Substitutions in a minibinder against 3-dehydroquinate synthase

The target was 3-dehydroquinate synthase from Muribaculaceae.

Target sequence: MKEKRLITNGKTVSVLYMGDSLGEIARKISGIPCSSVHVIIDRNAAEPTERLFPGFLDRICGKPIFFDATEHNKTLSEAERICRELERAGADRDSLIVAIGGGITTDMAGFVSSVYRRGVRAVFVPTTLLAQVDAAIGGKNGVNLDGRKNMIGTVRQPLATFLCTGYIPLMHSDLLSAGLAEMLKIFMIMSPKDYDAAVKMFSVRHAALSRMDGGLPGKMPSKSLQESWMASFADLIFSAASMKIDIVAEDQFEHGRRELLNLGHTFAHAIECVTRGAVPHGRAVAEGIMLAARAGAIMGITDPAFSYRIENDFNTCGIVGEGGACDKTIKPSGLLPVMLEDKKKHGDRIHLVIPKTLGDVVSVPVTESGLKKILSEI

Starting binder sequence: MSLKEFERELFKLYLNNDYKKGRKLLEEQIKDDKELQEEYEKLKKLPPNEFFIQMLKIFFFIED

Modelled complex:
Amino acid sequence: MKEKRLITNGKTVSVLYMGDSLGEIARKISGIPCSSVHVIIDRNAAEPTERLFPGFLDRICGKPIFFDATEHNKTLSEAERICRELERAGADRDSLIVAIGGGITTDMAGFVSSVYRRGVRAVFVPTTLLAQVDAAIGGKNGVNLDGRKNMIGTVRQPLATFLCTGYIPLMHSDLLSAGLAEMLKIFMIMSPKDYDAAVKMFSVRHAALSRMDGGLPGKMPSKSLQESWMASFADLIFSAASMKIDIVAEDQFEHGRRELLNLGHTFAHAIECVTRGAVPHGRAVAEGIMLAARAGAIMGITDPAFSYRIENDFNTCGIVGEGGACDKTIKPSGLLPVMLEDKKKHGDRIHLVIPKTLGDVVSVPVTESGLKKILSEI
Amino acid sequence: MSLKEFERELFKLYLNNDYKKGRKLLEEQIKDDKELQEEYEKLKKLPPNEFFIQMLKIFFFIED
Repeated sequence: MKEKRLITNGKTVSVLYMGDSLGEIARKISGIPCSSVHVIIDRNAAEPTERLFPGFLDRICGKPIFFDATEHNKTLSEAERICRELERAGADRDSLIVAIGGGITTDMAGFVSSVYRRGVRAVFVPTTLLAQVDAAIGGKNGVNLDGRKNMIGTVRQPLATFLCTGYIPLMHSDLLSAGLAEMLKIFMIMSPKDYDAAVKMFSVRHAALSRMDGGLPGKMPSKSLQESWMASFADLIFSAASMKIDIVAEDQFEHGRRELLNLGHTFAHAIECVTRGAVPHGRAVAEGIMLAARAGAIMGITDPAFSYRIENDFNTCGIVGEGGACDKTIKPSGLLPVMLEDKKKHGDRIHLVIPKTLGDVVSVPVTESGLKKILSEI
Repeated sequence: MSLKEFERELFKLYLNNDYKKGRKLLEEQIKDDKELQEEYEKLKKLPPNEFFIQMLKIFFFIED
């Protein structure tokens, strides 16, 4: 398996592993000295896990603790329920908790492992692209408080995170698109080369899928080309996850690139709020990035040709629907109230994260009147 | 070269923006296939990136 170490103050605090075999991952987990192994698994991840490796859960723990991984269930009450199940299963201070699922599951399991018996070791097996490149990396383990996202939590790294790329072909397209949006975000900040590769890979995939949807004689991509696609995509997953690790290692002091991870998210949060969640997260992030680029063009710091390129890339990747926008239901000026409320937390100035070009993303202060003008001209 | 080797190599060249080598490889592979040559001629004026997307879509993702 490929390996990347998270090093803080000269010490390895967590290890990222990537491979395509749950069998190898099970062997790695079984090699961790512990009194017992306890699995917290997203209920929806159970069938894909069984398909990838029949009997995987029986091999590592026997009876897993199922979690219905929704934002509604990302609560203190659910954390308490899981703690009770761990106690009933005999989990002690020398036990190992294994989380299998997306970001909601790794957040919940990370929180539970931080507080159960004042700390029990954990490893993560993220099953979604978004979790593999972003949500499962960084040690922030949040739960919601009365619908307010991530208001309660801990900052604690797992012993290890195991990226099994075998989950990727099994993912629903909406979940894959959400992960791609976050992958492209980090590549826009850190790696123009990997940005280009990701766009090119998904452009081919999207073109093939669109042909099938249009009643064309074409079918699923050839097995040989699917294997080549996945081999190349696994390298991009590892690259994005490694870049996230580098940013996390650097973040202890909040002096740099961590703020740039907000690229697209200021707009995306507003989109999610005004649509009451009708726009999926991945699309909201993609739209937010395009709006950030358009804002940069209006401000004169982004070449309009680059803004146009991002919109074209996102369209050919299939991240966004026809027309490339949240479209007719959202006017950019309608985002202003939510954006102003969010920015109050930063004093008297609003900061927009703006892509000038690939590999050159900046945080730019703007006035309330400046933001209003920008949103009226997008 | 085998079809599997050809598909893998063409895909690698596409990802690396090596459009010259990619065109040469594709031309060699299709030289005895009139239908594929006709599709090549239709598509060859497209911008290089789009050309390779369409060739990969049409000739390697389609099963009869």

All structures and binding effects described here were predicted by computation, not measured at the bench.

Mutant 1. p.Lys4Ser + p.Phe11Asp + p.Phe61Leu was predicted to bind far worse than the starting design, which remained the template (the best design so far). Binder Phe11, in helix 1, had rested among target Met201, Leu225, Ser228 and Trp229, while Lys4 met target Ser224 and Phe61 met target Ala208. The mutant could not be placed reliably. A charge in Phe11's largely hydrophobic site was a plausible cause, though the substitutions were not separated.

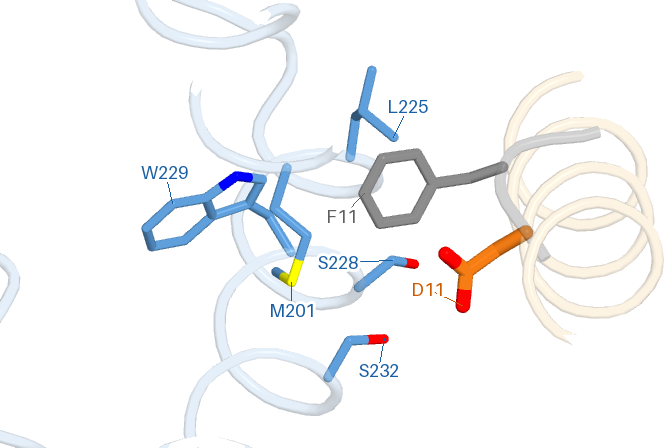
Binder p.Phe11Asp overlaid on the template's pose, with the old side chain gray, the new one orange, and target Met201, Leu225, Ser228 and Trp229 blue. Dashes in these pictures mark polar contacts in a single prediction; the text goes by what most predictions agree on, which may be fewer bonds.

Mutant 2. p.Lys4Gln + p.Arg8Ser + p.Tyr14Phe gave a large predicted gain and became the template. In helix 1, position 4 shifted from target Ser224 to Ser222. Ser8 hydrogen-bonded to target Ser228, which arginine had only grazed, and lay against target Ser224. Phe14 gave up tyrosine's hydrogen bond to the target Lys200 backbone, but kept its own backbone bond to that lysine and its packing against target Lys200 and Val204. No single substitution could be credited.

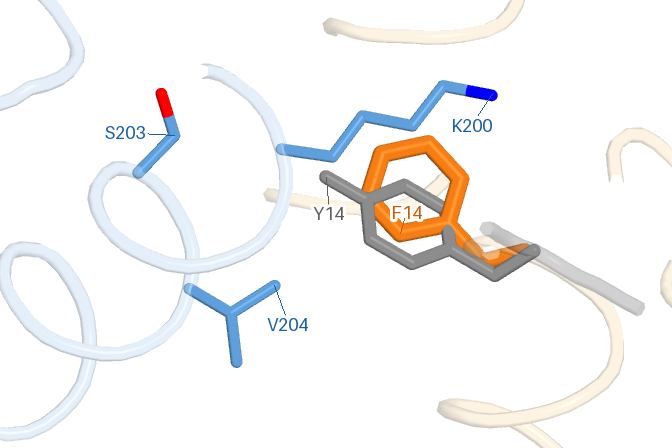
Binder p.Tyr14Phe beside target Lys200, Ser203 and Val204.

Mutant 3. p.Glu7His + p.Ile53Tyr + p.Lys57Val produced a large predicted loss. His7 formed hydrogen bonds with target Ser224 and Leu225, Tyr53 spread across target Ser203, Val204 and Ala207, and binder Asp64 gained hydrogen bonds. However, Val57 lacked lysine's bond to target Ser210, binder Ser8 lost its bond to target Ser228, and binder Phe11 left target Met201. The new contacts apparently did not compensate for a disturbed fit.

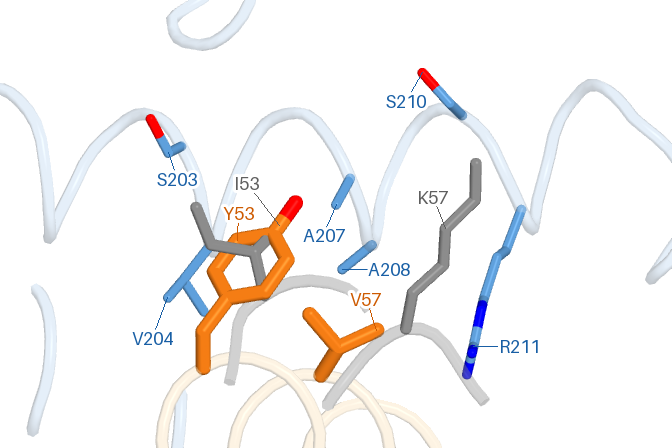
Binder p.Ile53Tyr + p.Lys57Val with target Ser203, Val204, Ala207, Ser210 and Arg211.

Mutant 4. With p.Leu13Tyr, the design was predicted to bind far worse. Neither side chain at this helix 1 position touched the target consistently, so the contacts did not explain the result. The larger ring may have upset the binder's own packing.

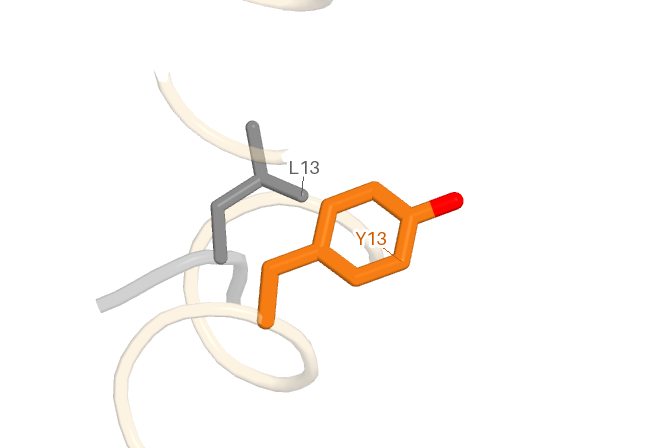
Binder p.Leu13Tyr, with no target residue near enough to draw.

Mutant 5. p.Ile53Thr, in helix 4, brought a large predicted loss. Isoleucine had leaned on target Ser203, whereas threonine met target Val204. Binder Phe14 lost its contact with that valine and binder Ser8 its bond to target Ser228, although binder Phe60 gained a backbone hydrogen bond with target Ser222. The smaller, more polar side chain may have changed how the helices sat.

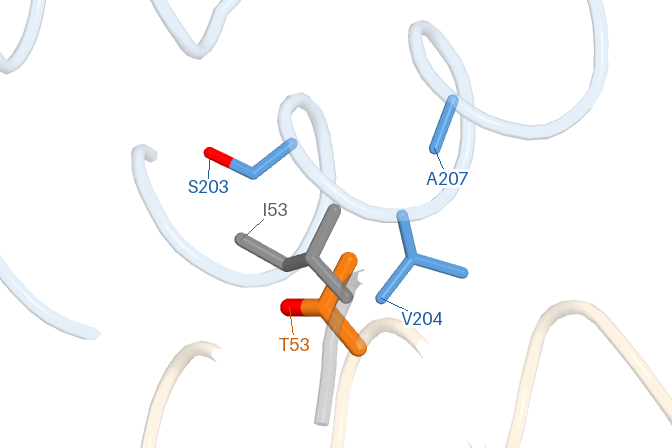
Binder p.Ile53Thr near target Ser203, Val204 and Ala207.

Mutant 6. p.Phe11Val + p.Leu56Ile + p.Asp64Glu was predicted to bind much worse, and no dependable complex emerged. Binder Phe11 and Leu56 had both pressed against target Val204, while Asp64 had no lasting partner. Valine was probably too short to fill the ring's site around target Met201, Leu225 and Trp229, but the other substitutions could also have contributed.

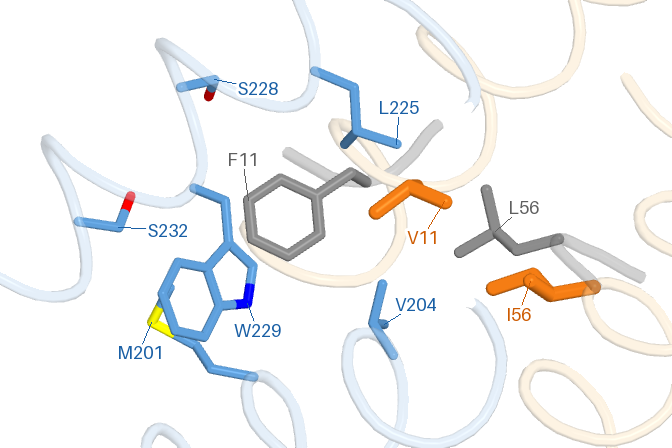
Binder p.Phe11Val + p.Leu56Ile with target Met201, Val204, Leu225 and Trp229.

Mutant 7. p.Phe14Asn + p.Leu15Ser + p.Tyr19Glu led to a large predicted loss. In the template, Phe14 had covered target Lys200 and Val204, Leu15 had met target Ala197 and Met201, and Tyr19 had hydrogen-bonded to target Lys200. The mutant settled elsewhere, with Asn14 bonded to target Arg51, Ser15 brushing target Glu47, and Glu19 without a steady partner. Making this patch polar probably removed much of its preference for the original site.

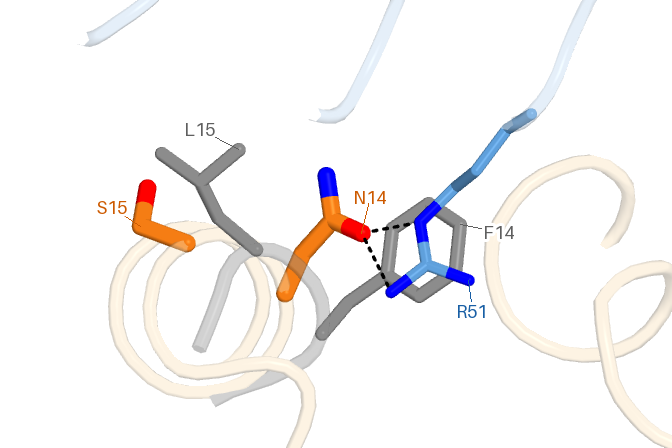
Binder p.Phe14Asn + p.Leu15Ser near target Arg51, with the old binder overlaid on the new pose.

Mutant 8. p.Leu56Ile alone was predicted to bind far worse. Both isomers contacted target Val204 from helix 4, but binder Ser8 lost its hydrogen bond to target Ser228. Isoleucine branches closer to the backbone and may have shifted the packing, though the contacts said little about why the effect was so large.

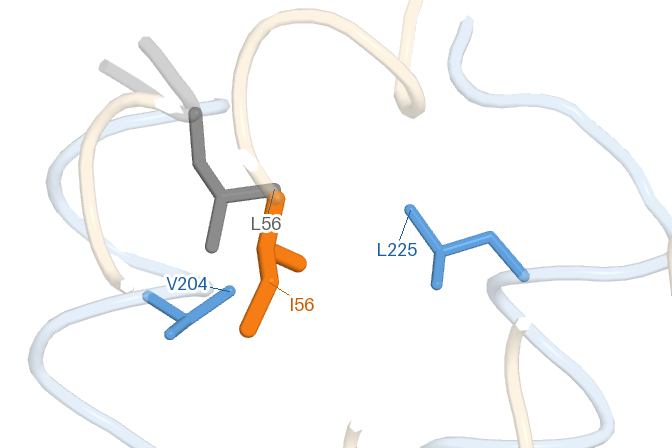
Binder p.Leu56Ile beside target Val204 and Leu225.

Mutant 9. p.Phe11Glu caused a large predicted loss, leaving no credible placement on the target. The ring had nestled among target Met201, Val204, Leu225, Ser228 and Trp229. Burying a carboxylate there would cost it its surrounding water. Together with the mutants carrying aspartate and valine, this single substitution suggested that the site required both bulk and hydrophobicity.

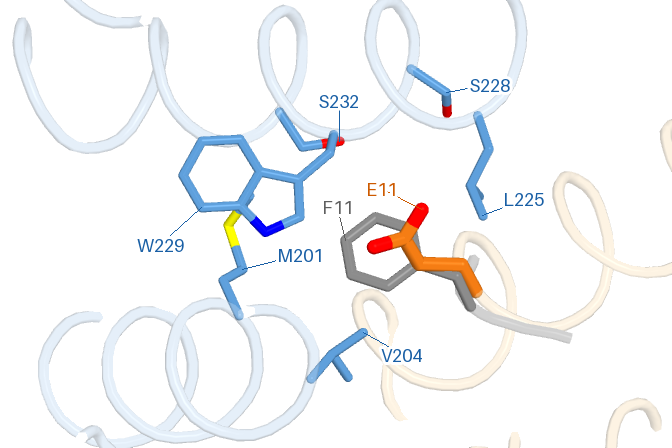
Binder p.Phe11Glu with target Met201, Val204, Leu225, Ser228 and Trp229.

Mutant 10. p.Lys57Ala was predicted to bind better and was carried forward. Lysine, in helix 4, had contacted target Ala207 and Arg211 and hydrogen-bonded to target Ser210. Alanine sat against target Ala207 and Ala208. Binder Gln54 and Ile58 now engaged target Arg211, and binder Phe61 reached target Pro221, although binder Leu15 left target Met201. A methyl group may have suited the alanine patch better than a longer chain, while removing a positive charge near the arginine.

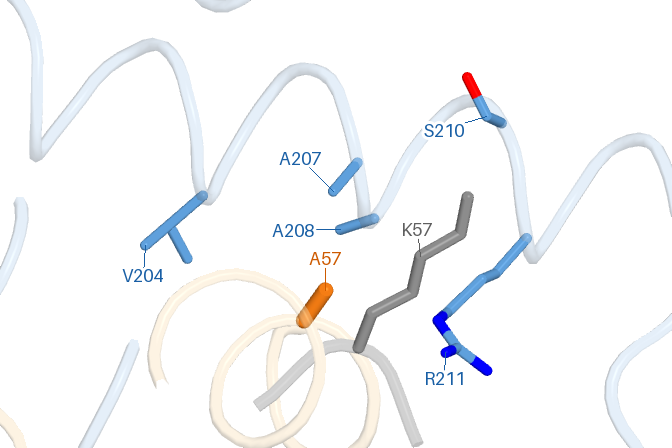
Binder p.Lys57Ala facing target Ala207, Ala208, Ser210 and Arg211.

Mutant 11. p.Ile62Phe left predicted binding about the same and was not kept. In the binder's C-terminal loop, isoleucine had rested on target Leu209 and Met212, whereas phenylalanine only skimmed target Arg205 and Gln226. Binder Gln54 also lost its hydrogen bond to target Arg211, suggesting that these contacts were dispensable.

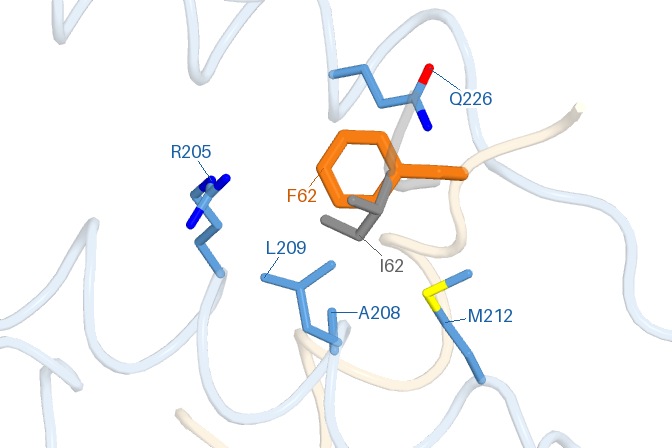
Binder p.Ile62Phe among target Arg205, Leu209, Met212 and Gln226.

Mutant 12. p.Phe59Leu gave neither a clear predicted gain nor a loss, so the template stood. Both residues, at the end of helix 4, made only glancing contact with target Ser222 and Leu225, and binder Leu15 regained target Met201. Another sizeable hydrophobic side chain seemed to serve equally well.

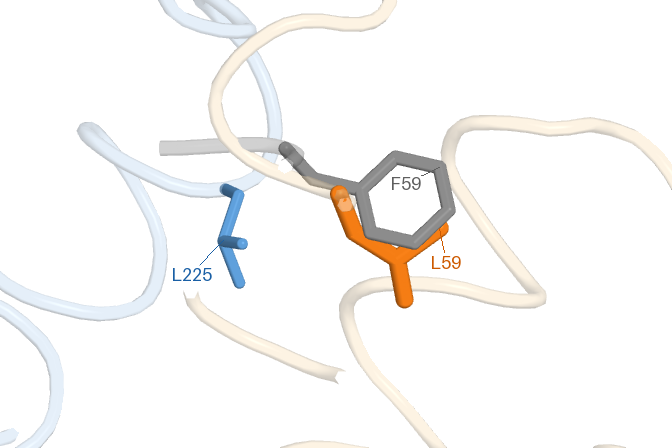
Binder p.Phe59Leu next to target Leu225.

Mutant 13. For p.Ile58Trp, the outcome was a predicted loss. Isoleucine had lain against target Arg211 and Leu216, but tryptophan met target Lys219 instead. The indole was perhaps too bulky for the original niche, and renewed contact between binder Leu15 and target Met201 did not make up for it.

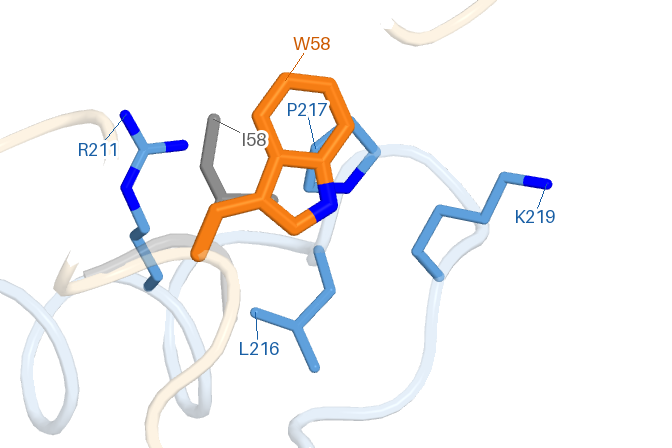
Binder p.Ile58Trp with target Arg211, Leu216, Pro217 and Lys219.

Mutant 14. p.Phe61Glu yielded a predicted gain and became the template. In the C-terminal loop, phenylalanine had touched target Pro221 and Gln226. Glutamate ran along target Pro221, Ser222 and Lys223 and hydrogen-bonded to that lysine's backbone. A carboxylate probably suited this polar stretch, which offered a backbone donor and a nearby positive charge.

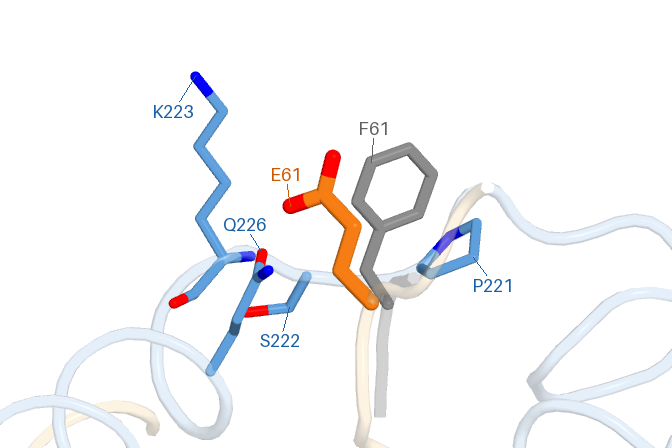
Binder p.Phe61Glu alongside target Pro221, Ser222, Lys223 and Gln226.

Mutant 15. The p.Phe59Ser design was predicted to bind far worse. Both side chains only grazed target Leu225, yet binder Glu39 lost its salt bridge to target Arg211, and binder Glu61 lost its hold on target Lys223. Since leucine had been tolerated, hydrophobic bulk here probably supported the binder's own shape.

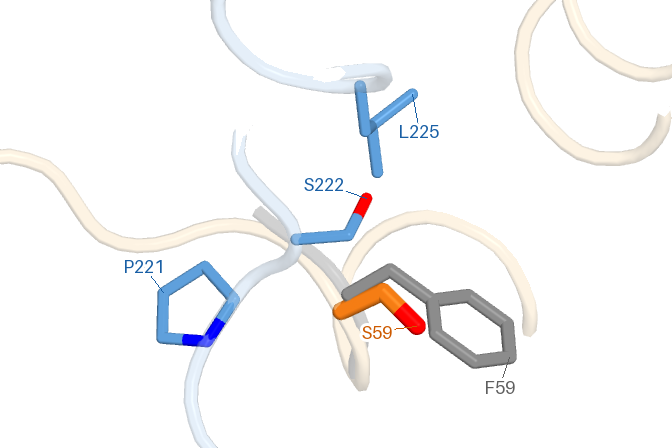
Binder p.Phe59Ser near target Pro221, Ser222 and Leu225.

The best design overall was mutant 14, carrying p.Lys4Gln + p.Arg8Ser + p.Tyr14Phe + p.Lys57Ala + p.Phe61Glu. It was predicted to bind far better than the start, with a confidently modelled interface.

Final binder sequence: MSLQEFESELFKLFLNNDYKKGRKLLEEQIKDDKELQEEYEKLKKLPPNEFFIQMLAIFFEIED

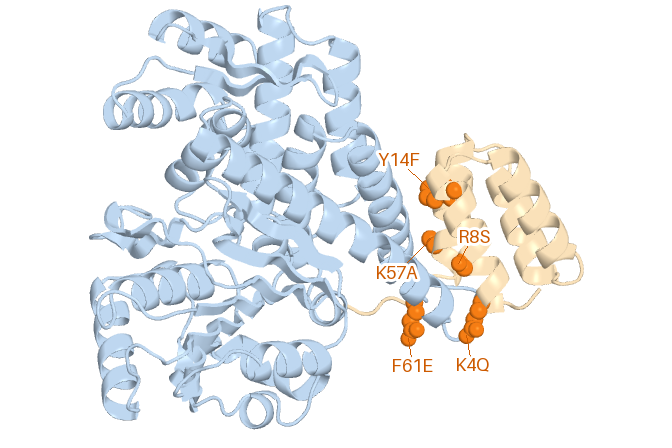
The whole final complex, with the target pale blue, the binder pale orange, and side chains that differ from the start as orange spheres.

The predictions favored a hydrophobic center, with binder Phe11, Phe14, Ile53, Leu56 and Phe60 covering the surface around target Met201, Val204, Leu225 and Trp229. Polar contacts bordered it: binder Asn17, Tyr19 and Asn49 bonded to target Lys200, and binder Glu39 paired with target Arg211. Single substitutions supported an aromatic ring at binder position 11, isoleucine at 53 and 58, leucine at 56, a small alanine at 57 and glutamate at 61. Binder Gln4, Ser8 and Phe14 were favored only as a set, and Ser8's hydrogen bond, though lost in several poorer mutants, was not among the final contacts. Position 59 appeared to need hydrophobic bulk, while 62 tolerated phenylalanine. The predictions argued against charge or reduced bulk at 11, a polar patch at 14 and 15, threonine at 53, beta-branching at 56, and tryptophan at 58. They also disfavored tyrosine at 13 and serine at 59, even though those binder positions made little or no contact with the target.